Substitutions in a minibinder against a Bifidobacterium 2'-5' RNA ligase family protein

Target sequence: MYALPEAGDPIIEHMRKEGKALQSRGKWDGVALQPPEYLHMTLQRLDLYRDQLSQEQWSALCVKMSDVAKRHSPFSVDFRVPEVRGEAAEALGSESSEWQKLVDDIRAGLADAGLGSSLTDPPFGPHYTFAYCSKDTDSDADKRLQHTIDEVCVPQSMQVKTLYLVAVNQYPEEGVFRFTKLHGWPLGL

Starting 67-residue binder: GRVLSYAELREAFRRFREDAARAGDPDPSIRAFYRFYLAQALAEDADNPDRERLFDYDPGETYAALQ

Backbone model:
């Protein structure tokens, strides 16, 4: 389950401009910028392949996620400037009761649909990946990367208006994370 | 593919560090561990290339587990 920026959300073009500005400032070995089209915030993961869902489980999931979405109003998440954090540069979001209530309700709804044993741990907090950092570098290289990020990036906000169930593909050789939308549930409708 | 819990990730990282220390690398990076973990996880998925995953191997969650 992901939150995705809506078409025309300013965060998409801000991420694009910041990525281009970073690339113009130097050669960043092992740093793979994520395409803004794949910007996402994880709300909950299911440790399942789609083909492991029976038709009954799929129907229950859709009913429960529709009910969850109707109970929550759209809200925004305020992200900090991306931080180099081990294998990625991640933008961390501010703590929010709206975000936490939504995550808790998604988890409860999935458990009520009979999928509780397939829930991963809850997400640690709001975040999105700005770039993958795949190559071992010294601490000075990471500090230079962080300093440049601090110069070219600014804090961003994202509107959360729709819950998405997605299928995920990771491409370590490209350093790219892609997804396909399987279903979407508008909040508050 | 299987998404490790935070406790399982911490244990897997401890083992990775111990193995690396025995091999002469006393301070392996979190990036080295994530590449190892991701390579193992995706090798298991290679037997099922057309299957759609409802999960990811999120780098942010992995880093958070190891803090």
């Amino acid at each position: 389950m992901y939150a995705l920026p809506e078409a025309g959300d300013p965060i998409i073009e801000h991420m694009r401009k910041e990525g281009k500005a970073l690339q113009s400032r130097g050669k960043w070995d092992g740093v793979a910028l994520q395409p803004p089209e794949y910007l996402h915030m994880t709300l909950q993961r299911l440790d399942l392949y789609r083909d492991q869902l029976s038709q009954e489980q799929w129907s229950a999931l859709c009913v429960k996620m529709s009910d969850v979405a109707k109970r929550h109003s759209p809200f925004s998440v305020d992200f900090r400037v991306p931080e180099v954090r081990g294998e990625a540069a991640e933008a961390l979001g501010s703590e929010s009761s709206e975000w936490q209530k939504l995550v808790d309700d998604i988890r409860a709804g999935l458990a009520d649909a009979g999928l509780g044993s397939s829930l991963t741990d809850p997400p640690f907090g709001p975040h999105y990946t700005f770039a993958y950092c795949s190559k071992d570098t010294d601490s000075d290289a990471d500090k230079r990367l962080q300093h440049t990020i601090d110069e070219v990036c600014v804090p961003q906000s994202m509107q959360v208006k729709t819950l998405y169930l997605v299928a995920v593909n990771q491409y370590p050789e490209e350093g790219v994370f892609r997804f396909t939308k399987l279903h979407g549930w508008p909040l508050g409708l | 593919g299987r998404v490790l819990s935070y406790a399982e990730l911490r244990e897997a990282f401890r083992r990775f560090r111990e193995d690396a220390a025995r091999a002469g690398d006393p301070d392996p990076s979190i990036r080295a561990f994530y590449r190892f973990y991701l390579a193992q996880a995706l090798a298991e998925d290679a037997d099922n290339p057309d299957r759609e995953r409802l999960f990811d191997y999120d780098p942010g969650e992995t880093y958070a587990a190891l803090q």

The site centers on the binder's loop from Arg51 to Pro59, which runs along target Arg45 to Asp51 and reaches the strand carrying target Val168 and Gln170. Binder helix 2 meets the target loops around Glu87 and Asp136, while helix 3 lies by target Phe124. All structures here are modeled rather than measured, so every effect on binding is a prediction. Each mutant is built on and compared with the incumbent, the best design so far. Residues belong to the binder unless marked as the target's.

The mutant p.Ser5Arg/p.Arg31Asn/p.Arg53Leu/p.Phe55Asn is expected to reduce affinity sharply, and the starting design stays. No reliable bound arrangement emerges, so only the old contacts offer clues. Arg31 in helix 2 forms a salt bridge with target Asp142 and hydrogen bonds to the backbone of target Gly86, Cys133 and Lys135, a network asparagine is probably too short to span. In the loop, Arg53 bonds to target Val168 and Phe55 covers target Leu46 to Tyr49, so several losses may combine.

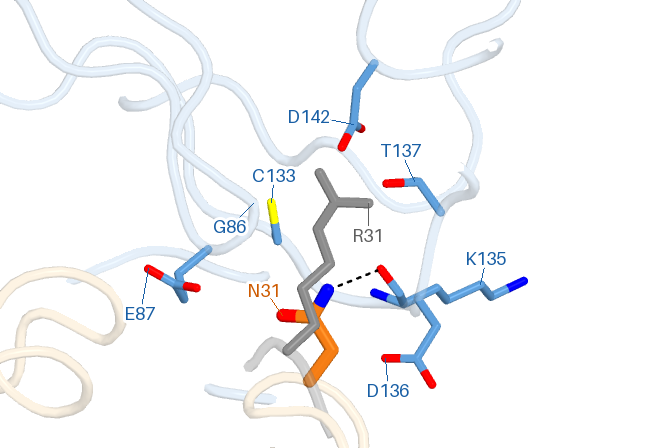
Binder p.Arg31Asn near target Gly86, Cys133 and Asp142, with the old side chain gray, the new one orange and target residues blue. Each close-up shows one of several predicted models, with close polar atoms joined by dashes; a bond that most other predictions lack is treated as absent in the text.

Predicted affinity falls steeply with p.Ser5Thr/p.Ile30Lys/p.Asp45Ala/p.Leu54Ile, which cannot be placed on the target with confidence. In the incumbent, loop residue Leu54 pairs its backbone with target Leu46 and Leu48, and Asp45 in helix 2 hydrogen bonds to target Tyr49. Alanine cannot make that side-chain bond, and beta-branched isoleucine may disturb the pairing. Ser5 and Ile30 have little contact to lose.

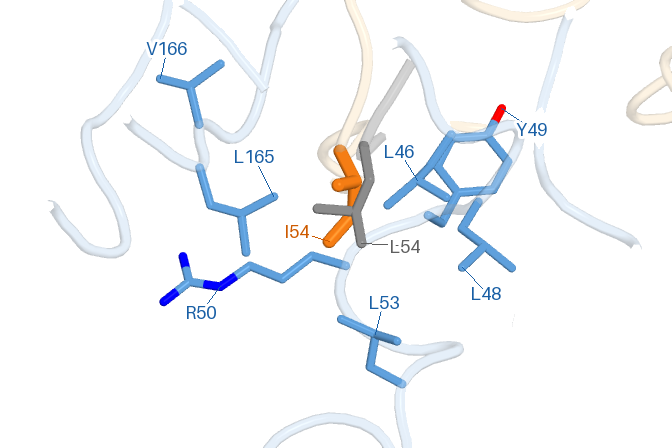
Binder p.Leu54Ile beside target Leu46, Leu48, Tyr49 and Arg50.

The single substitution p.Glu61Asp is expected to enhance affinity and gives a new incumbent. In helix 3, Glu61 rests against target Arg45, Pro123 and Phe124. Aspartate trades that packing for a salt bridge with target Arg45 while keeping the hydrogen bond to the backbone of target Phe124. The charge is unchanged, so the shorter side chain apparently positions it better.

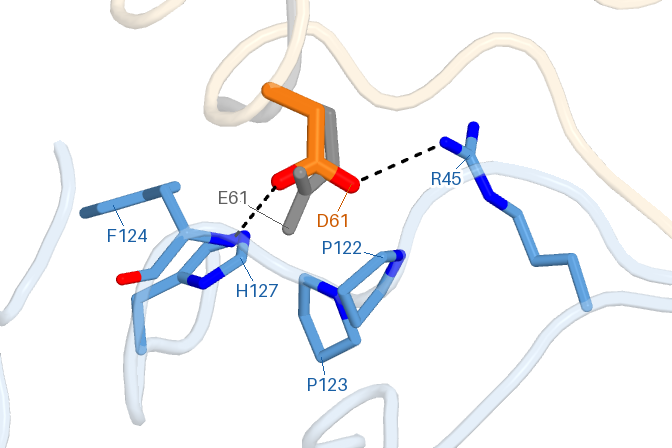
Binder p.Glu61Asp with target Arg45, Pro123 and Phe124.

With p.Ala32Glu/p.Asp45Ala/p.Pro59Phe/p.Gly60Phe, predicted affinity falls far below the incumbent's. Phe60 gains broad contact, including target Arg85, Leu92 and Phe124, but its loop neighbor Phe59 loses proline's fit against target Ala88 and Tyr132. In helix 2, Glu32 brings a negative charge near target Asp136, and Ala45 lets go of target Tyr49. Any of these could outweigh the added packing.

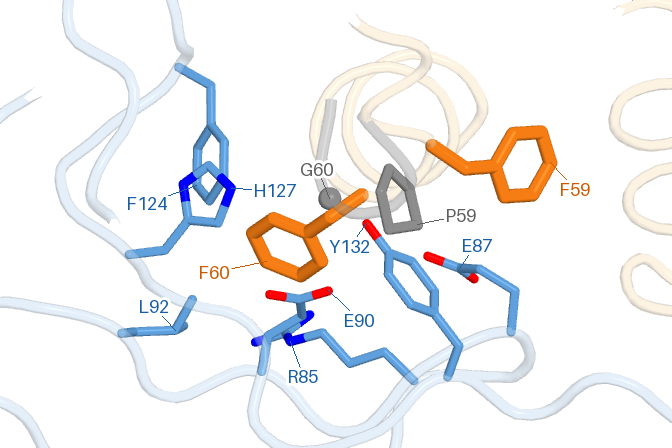
Binder p.Pro59Phe/p.Gly60Phe among target Arg85, Glu87, Phe124 and Tyr132.

Predicted affinity rises with p.Asp45Glu/p.Phe55His, and both substitutions carry forward. Glu45 preserves the hydrogen bond and packing with target Tyr49. His55 stays against target Leu46 and Asp47 but exchanges target Leu48 and Tyr49 for target Arg45, while nearby Arg53 gains hydrogen bonds to target Val168 and Gln170. A polar ring may suit this charged stretch, though neither substitution is tested alone.

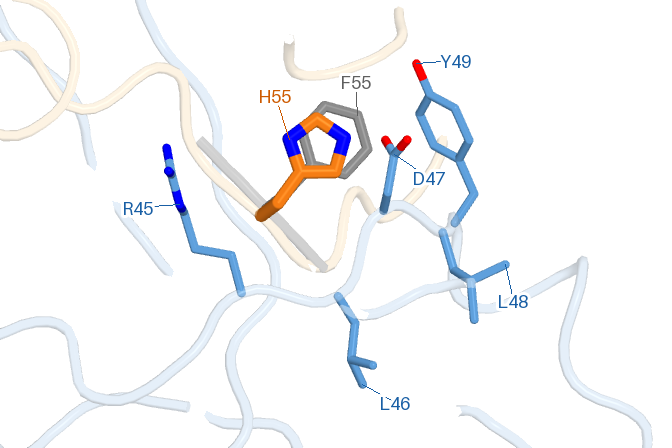
Binder p.Phe55His along target Arg45 to Tyr49.

The combination p.Arg51Leu/p.Glu52Val/p.Arg53Tyr/p.Asp61Trp is expected to reduce affinity greatly, and it yields no trustworthy complex. It removes the charges that pair Arg51 with target Asp51 and Asp61 with target Arg45. It also alters Glu52 and Arg53, whose backbones pair with target Arg50 and Val168. Hydrophobic and aromatic replacements seem a poor match for this polar surface.

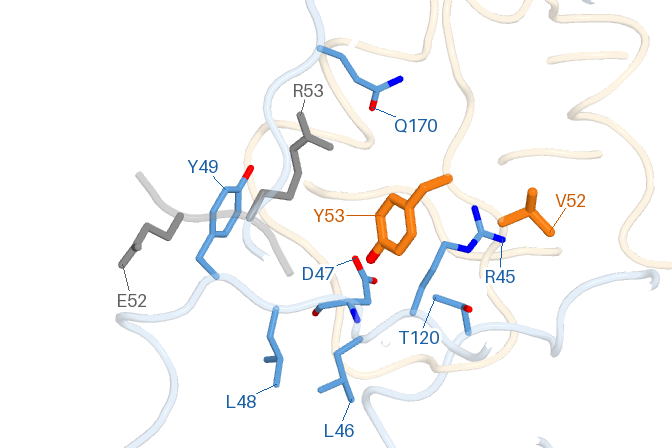
Binder p.Glu52Val/p.Arg53Tyr laid onto the earlier design's pose, with target Arg45 to Tyr49 and Gln170.

For p.Tyr57Phe/p.Ala64Arg, predicted affinity falls sharply. Arg64 in helix 3 gains a salt bridge with target Glu90. In the loop, however, Phe57 only grazes target Gln170, where tyrosine both packs and makes a hydrogen bond through its backbone. Val3 also loses contacts with target Asp47 and Thr120. The tyrosine hydroxyl may help seat the loop indirectly, but this pair cannot settle the cause.

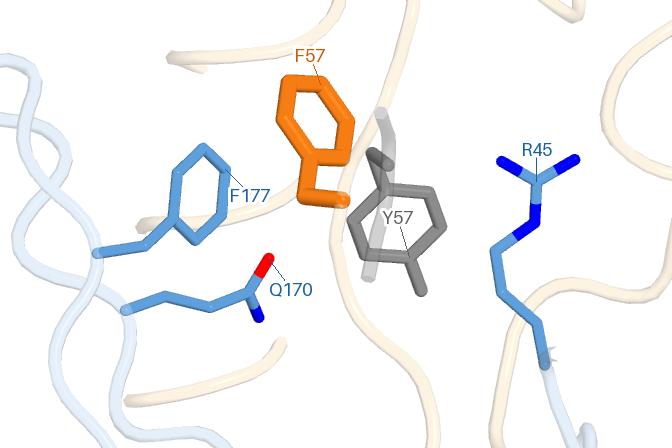
Binder p.Tyr57Phe near target Arg45, Gln170 and Phe177.

The mutant p.Ala20Arg/p.Thr62Val/p.Ala64Arg/p.Gln67Arg is expected to enhance affinity and becomes the incumbent. Val62 settles against target Glu87 and bonds to it through the binder backbone, where threonine hardly makes contact. Arg64 again pairs with target Glu90, now also lying against target Phe124. Arg20 and Arg67 make no lasting contact, so helix 3 is the likeliest source of the gain. Since Arg64 is tolerated here, Phe57 becomes the stronger suspect in the preceding mutant.

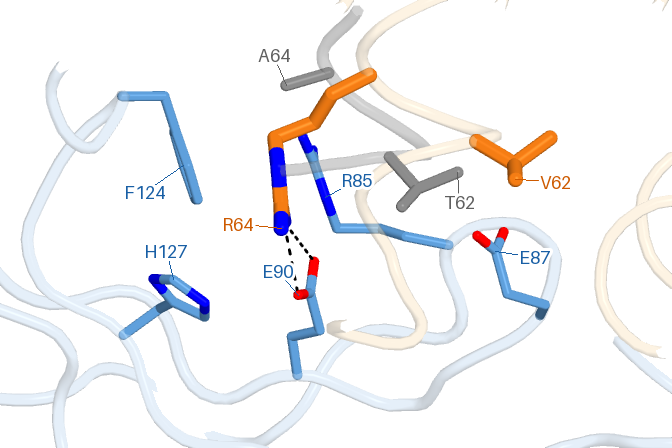
Binder p.Thr62Val/p.Ala64Arg with target Glu87, Glu90 and Phe124.

A large fall in predicted affinity follows p.Glu52Ser/p.Leu54Gly/p.Asp56Asn/p.Val62Ser, and no dependable binding mode is found. The incumbent's Glu52 and Asp56 form salt bridges with target Arg50 and Arg45, respectively, which neutral replacements cannot do. Glycine removes the Leu54 side chain from target Leu48 and Leu165 and probably loosens the loop, while serine offers target Glu87 less surface than valine. Their separate costs are unknown.

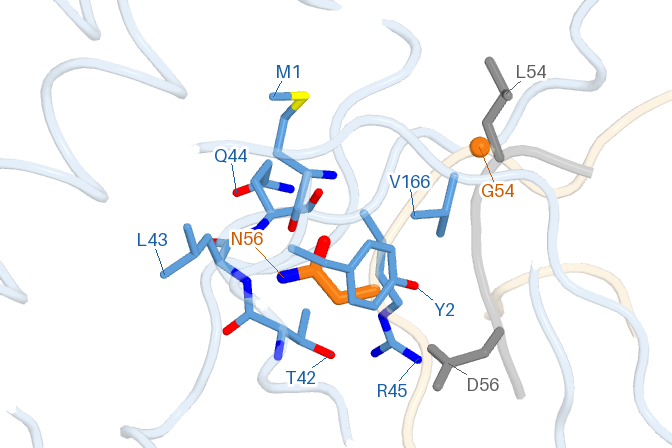
Binder p.Leu54Gly/p.Asp56Asn laid onto the earlier design's pose, with target Tyr2, Thr42, Arg45 and Val166.

In helix 2, p.Arg35Lys/p.Leu42Gln is expected to reduce affinity and is not kept. Lys35 retains the charge but loses arginine's hydrogen bond to the backbone of target Ser134. Gln42 still touches target Pro172 but no longer target Gln170. Arginine's reach, leucine's nonpolar surface or both may matter.

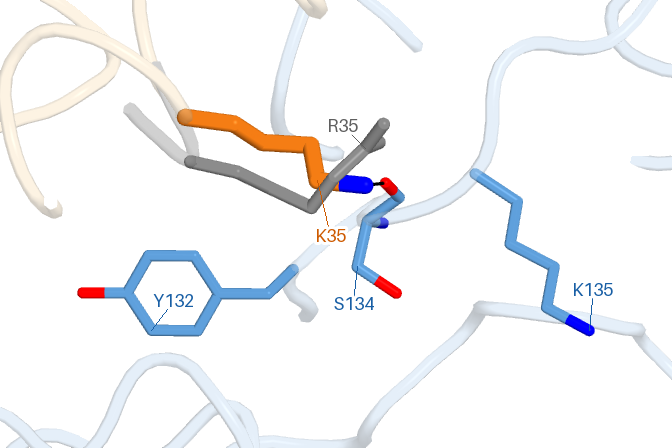
Binder p.Arg35Lys beside target Tyr132, Ser134 and Lys135.

With p.Tyr34Trp/p.Arg51Asp, predicted affinity falls a long way. Tyr34 in helix 2 lies against target Glu87 and Tyr132 and hydrogen bonds to target Gln170, whereas the bulkier tryptophan keeps only target Glu87. Reversing the charge at binder position 51 removes the salt bridge with target Asp51 and most contact with target Tyr49. Both changes plausibly contribute.

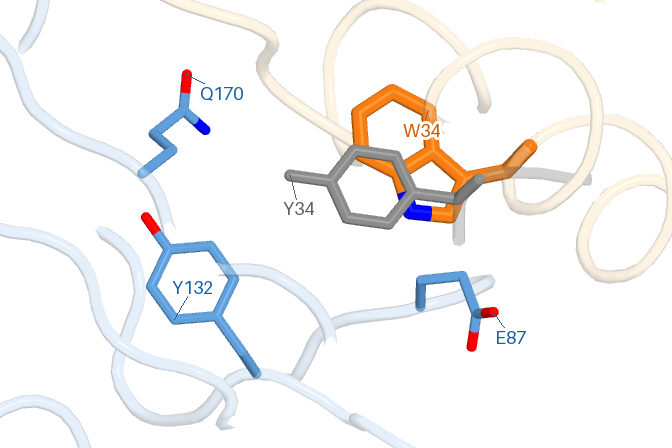
Binder p.Tyr34Trp with target Glu87, Tyr132 and Gln170.

The loop mutant p.Arg53Leu/p.Asp56Trp is expected to reduce affinity severely. Leu53 maintains backbone pairing with target Val168 and packing with target Tyr49, but lacks arginine's side-chain hydrogen bonds. Trp56 picks up target Gln170 at the expense of the salt bridge with target Arg45, the bonds to target Tyr2, and packing against target Val168 and Phe177. Backbone pairing appears insufficient without the polar side chains around it.

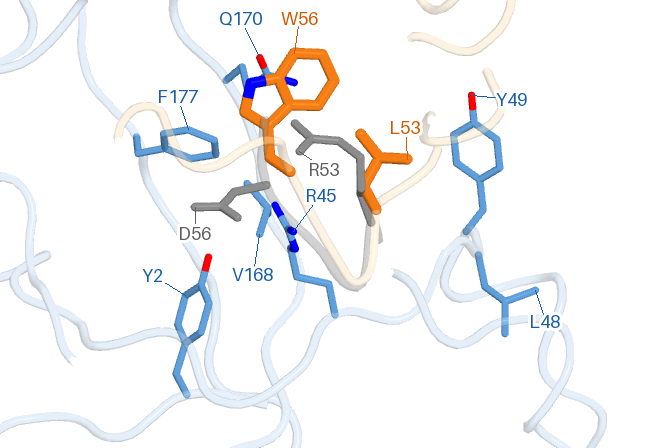
Binder p.Arg53Leu/p.Asp56Trp among target Tyr2, Arg45, Tyr49, Val168 and Gln170.

Predicted affinity falls with p.Arg2Ile/p.Ile30Tyr. Near the amino terminus, Ile2 replaces a salt bridge to target Asp47 with a backbone hydrogen bond and leans on target Tyr49. In helix 2, Tyr30 loses isoleucine's contact with target Gly86 and only brushes target Glu87. The new contacts seemingly do not repay the lost ones.

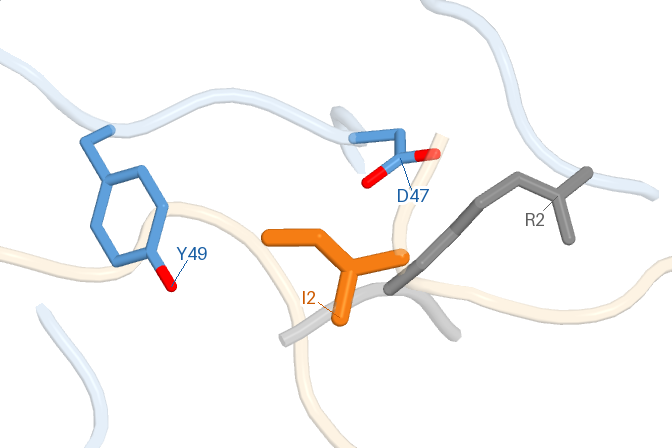
Binder p.Arg2Ile next to target Asp47 and Tyr49.

On its own, p.Tyr34Arg is expected to reduce affinity. Arginine rests against target Glu87 without forming a salt bridge, and tyrosine's contacts with target Tyr132 and Gln170 disappear. Asp56 also loses its salt bridge with target Arg45. This isolated change suggests that a ring bearing a hydroxyl suits the position better than a complementary charge.

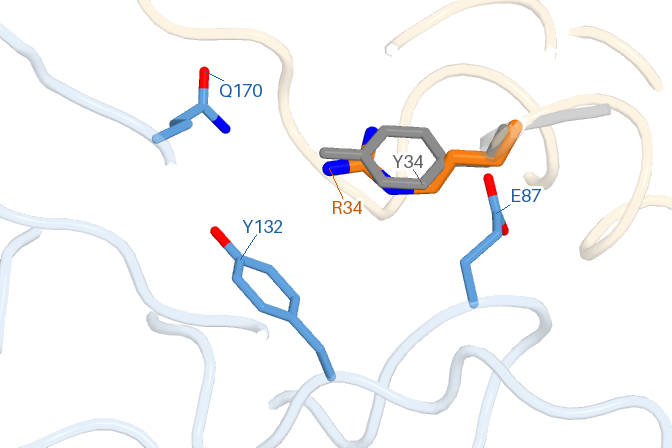
Binder p.Tyr34Arg with target Glu87, Tyr132 and Gln170.

For p.Arg2Thr/p.Leu54Phe, predicted affinity falls. Phe54 extends leucine's packing to target Leu46, Leu53 and Leu182, but its neighbor His55 loses packing against target Arg45 and Leu46, and Thr2 gives up the salt bridge with target Asp47. Both mutants that replace Arg2 lose this bridge, making it a plausible shared cause. The effect of Phe54 alone remains open.

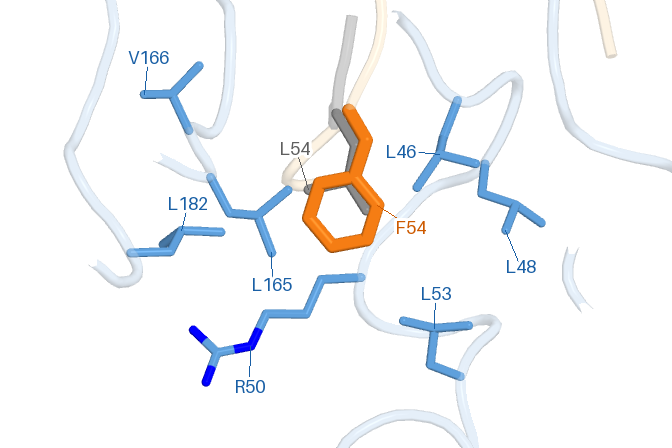
Binder p.Leu54Phe among target Leu46, Leu48, Leu53, Leu165 and Leu182.

The best design overall carries p.Ala20Arg/p.Asp45Glu/p.Phe55His/p.Glu61Asp/p.Thr62Val/p.Ala64Arg/p.Gln67Arg. Its interface is modeled with confidence, and its predicted affinity is far above that of the start.

Final sequence: GRVLSYAELREAFRRFREDRARAGDPDPSIRAFYRFYLAQALAEEADNPDRERLHDYDPGDVYRALR

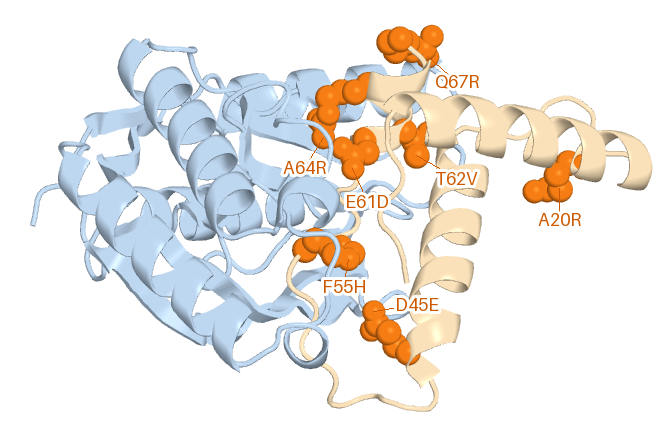
The final complex, with the target pale blue, the binder pale orange and side chains that differ from the start as orange spheres.

The predictions favor a binder whose central loop pairs its backbone with target Leu48, Arg50 and Val168 and matches the surrounding charges: Arg51 for target Asp51, Glu52 for target Arg50, and the short acid Asp56 for target Arg45. Within that loop, the preferred design has hydrogen-bonding Arg53, nonpolar Leu54, the polar rings of His55 and Tyr57, and compact Pro59.

On the flanks, they favor long hydrogen-bond donors at Arg31 and Arg35, Tyr34 against target Tyr132 and Gln170, nonpolar Leu42 by target Pro172, and an acid at position 45 for target Tyr49. Arg2, Asp61 and Arg64 supply partners for target Asp47, Arg45 and Glu90, respectively, and Val62 fits against target Glu87. Only the preferences at positions 34 and 61 rest on single substitutions, and the rest are inferred from combinations. The models argue against removing or reversing paired charges, placing an acid beside target Asp136, and trading polar contacts for bulk, even when the larger side chain touches more of the target.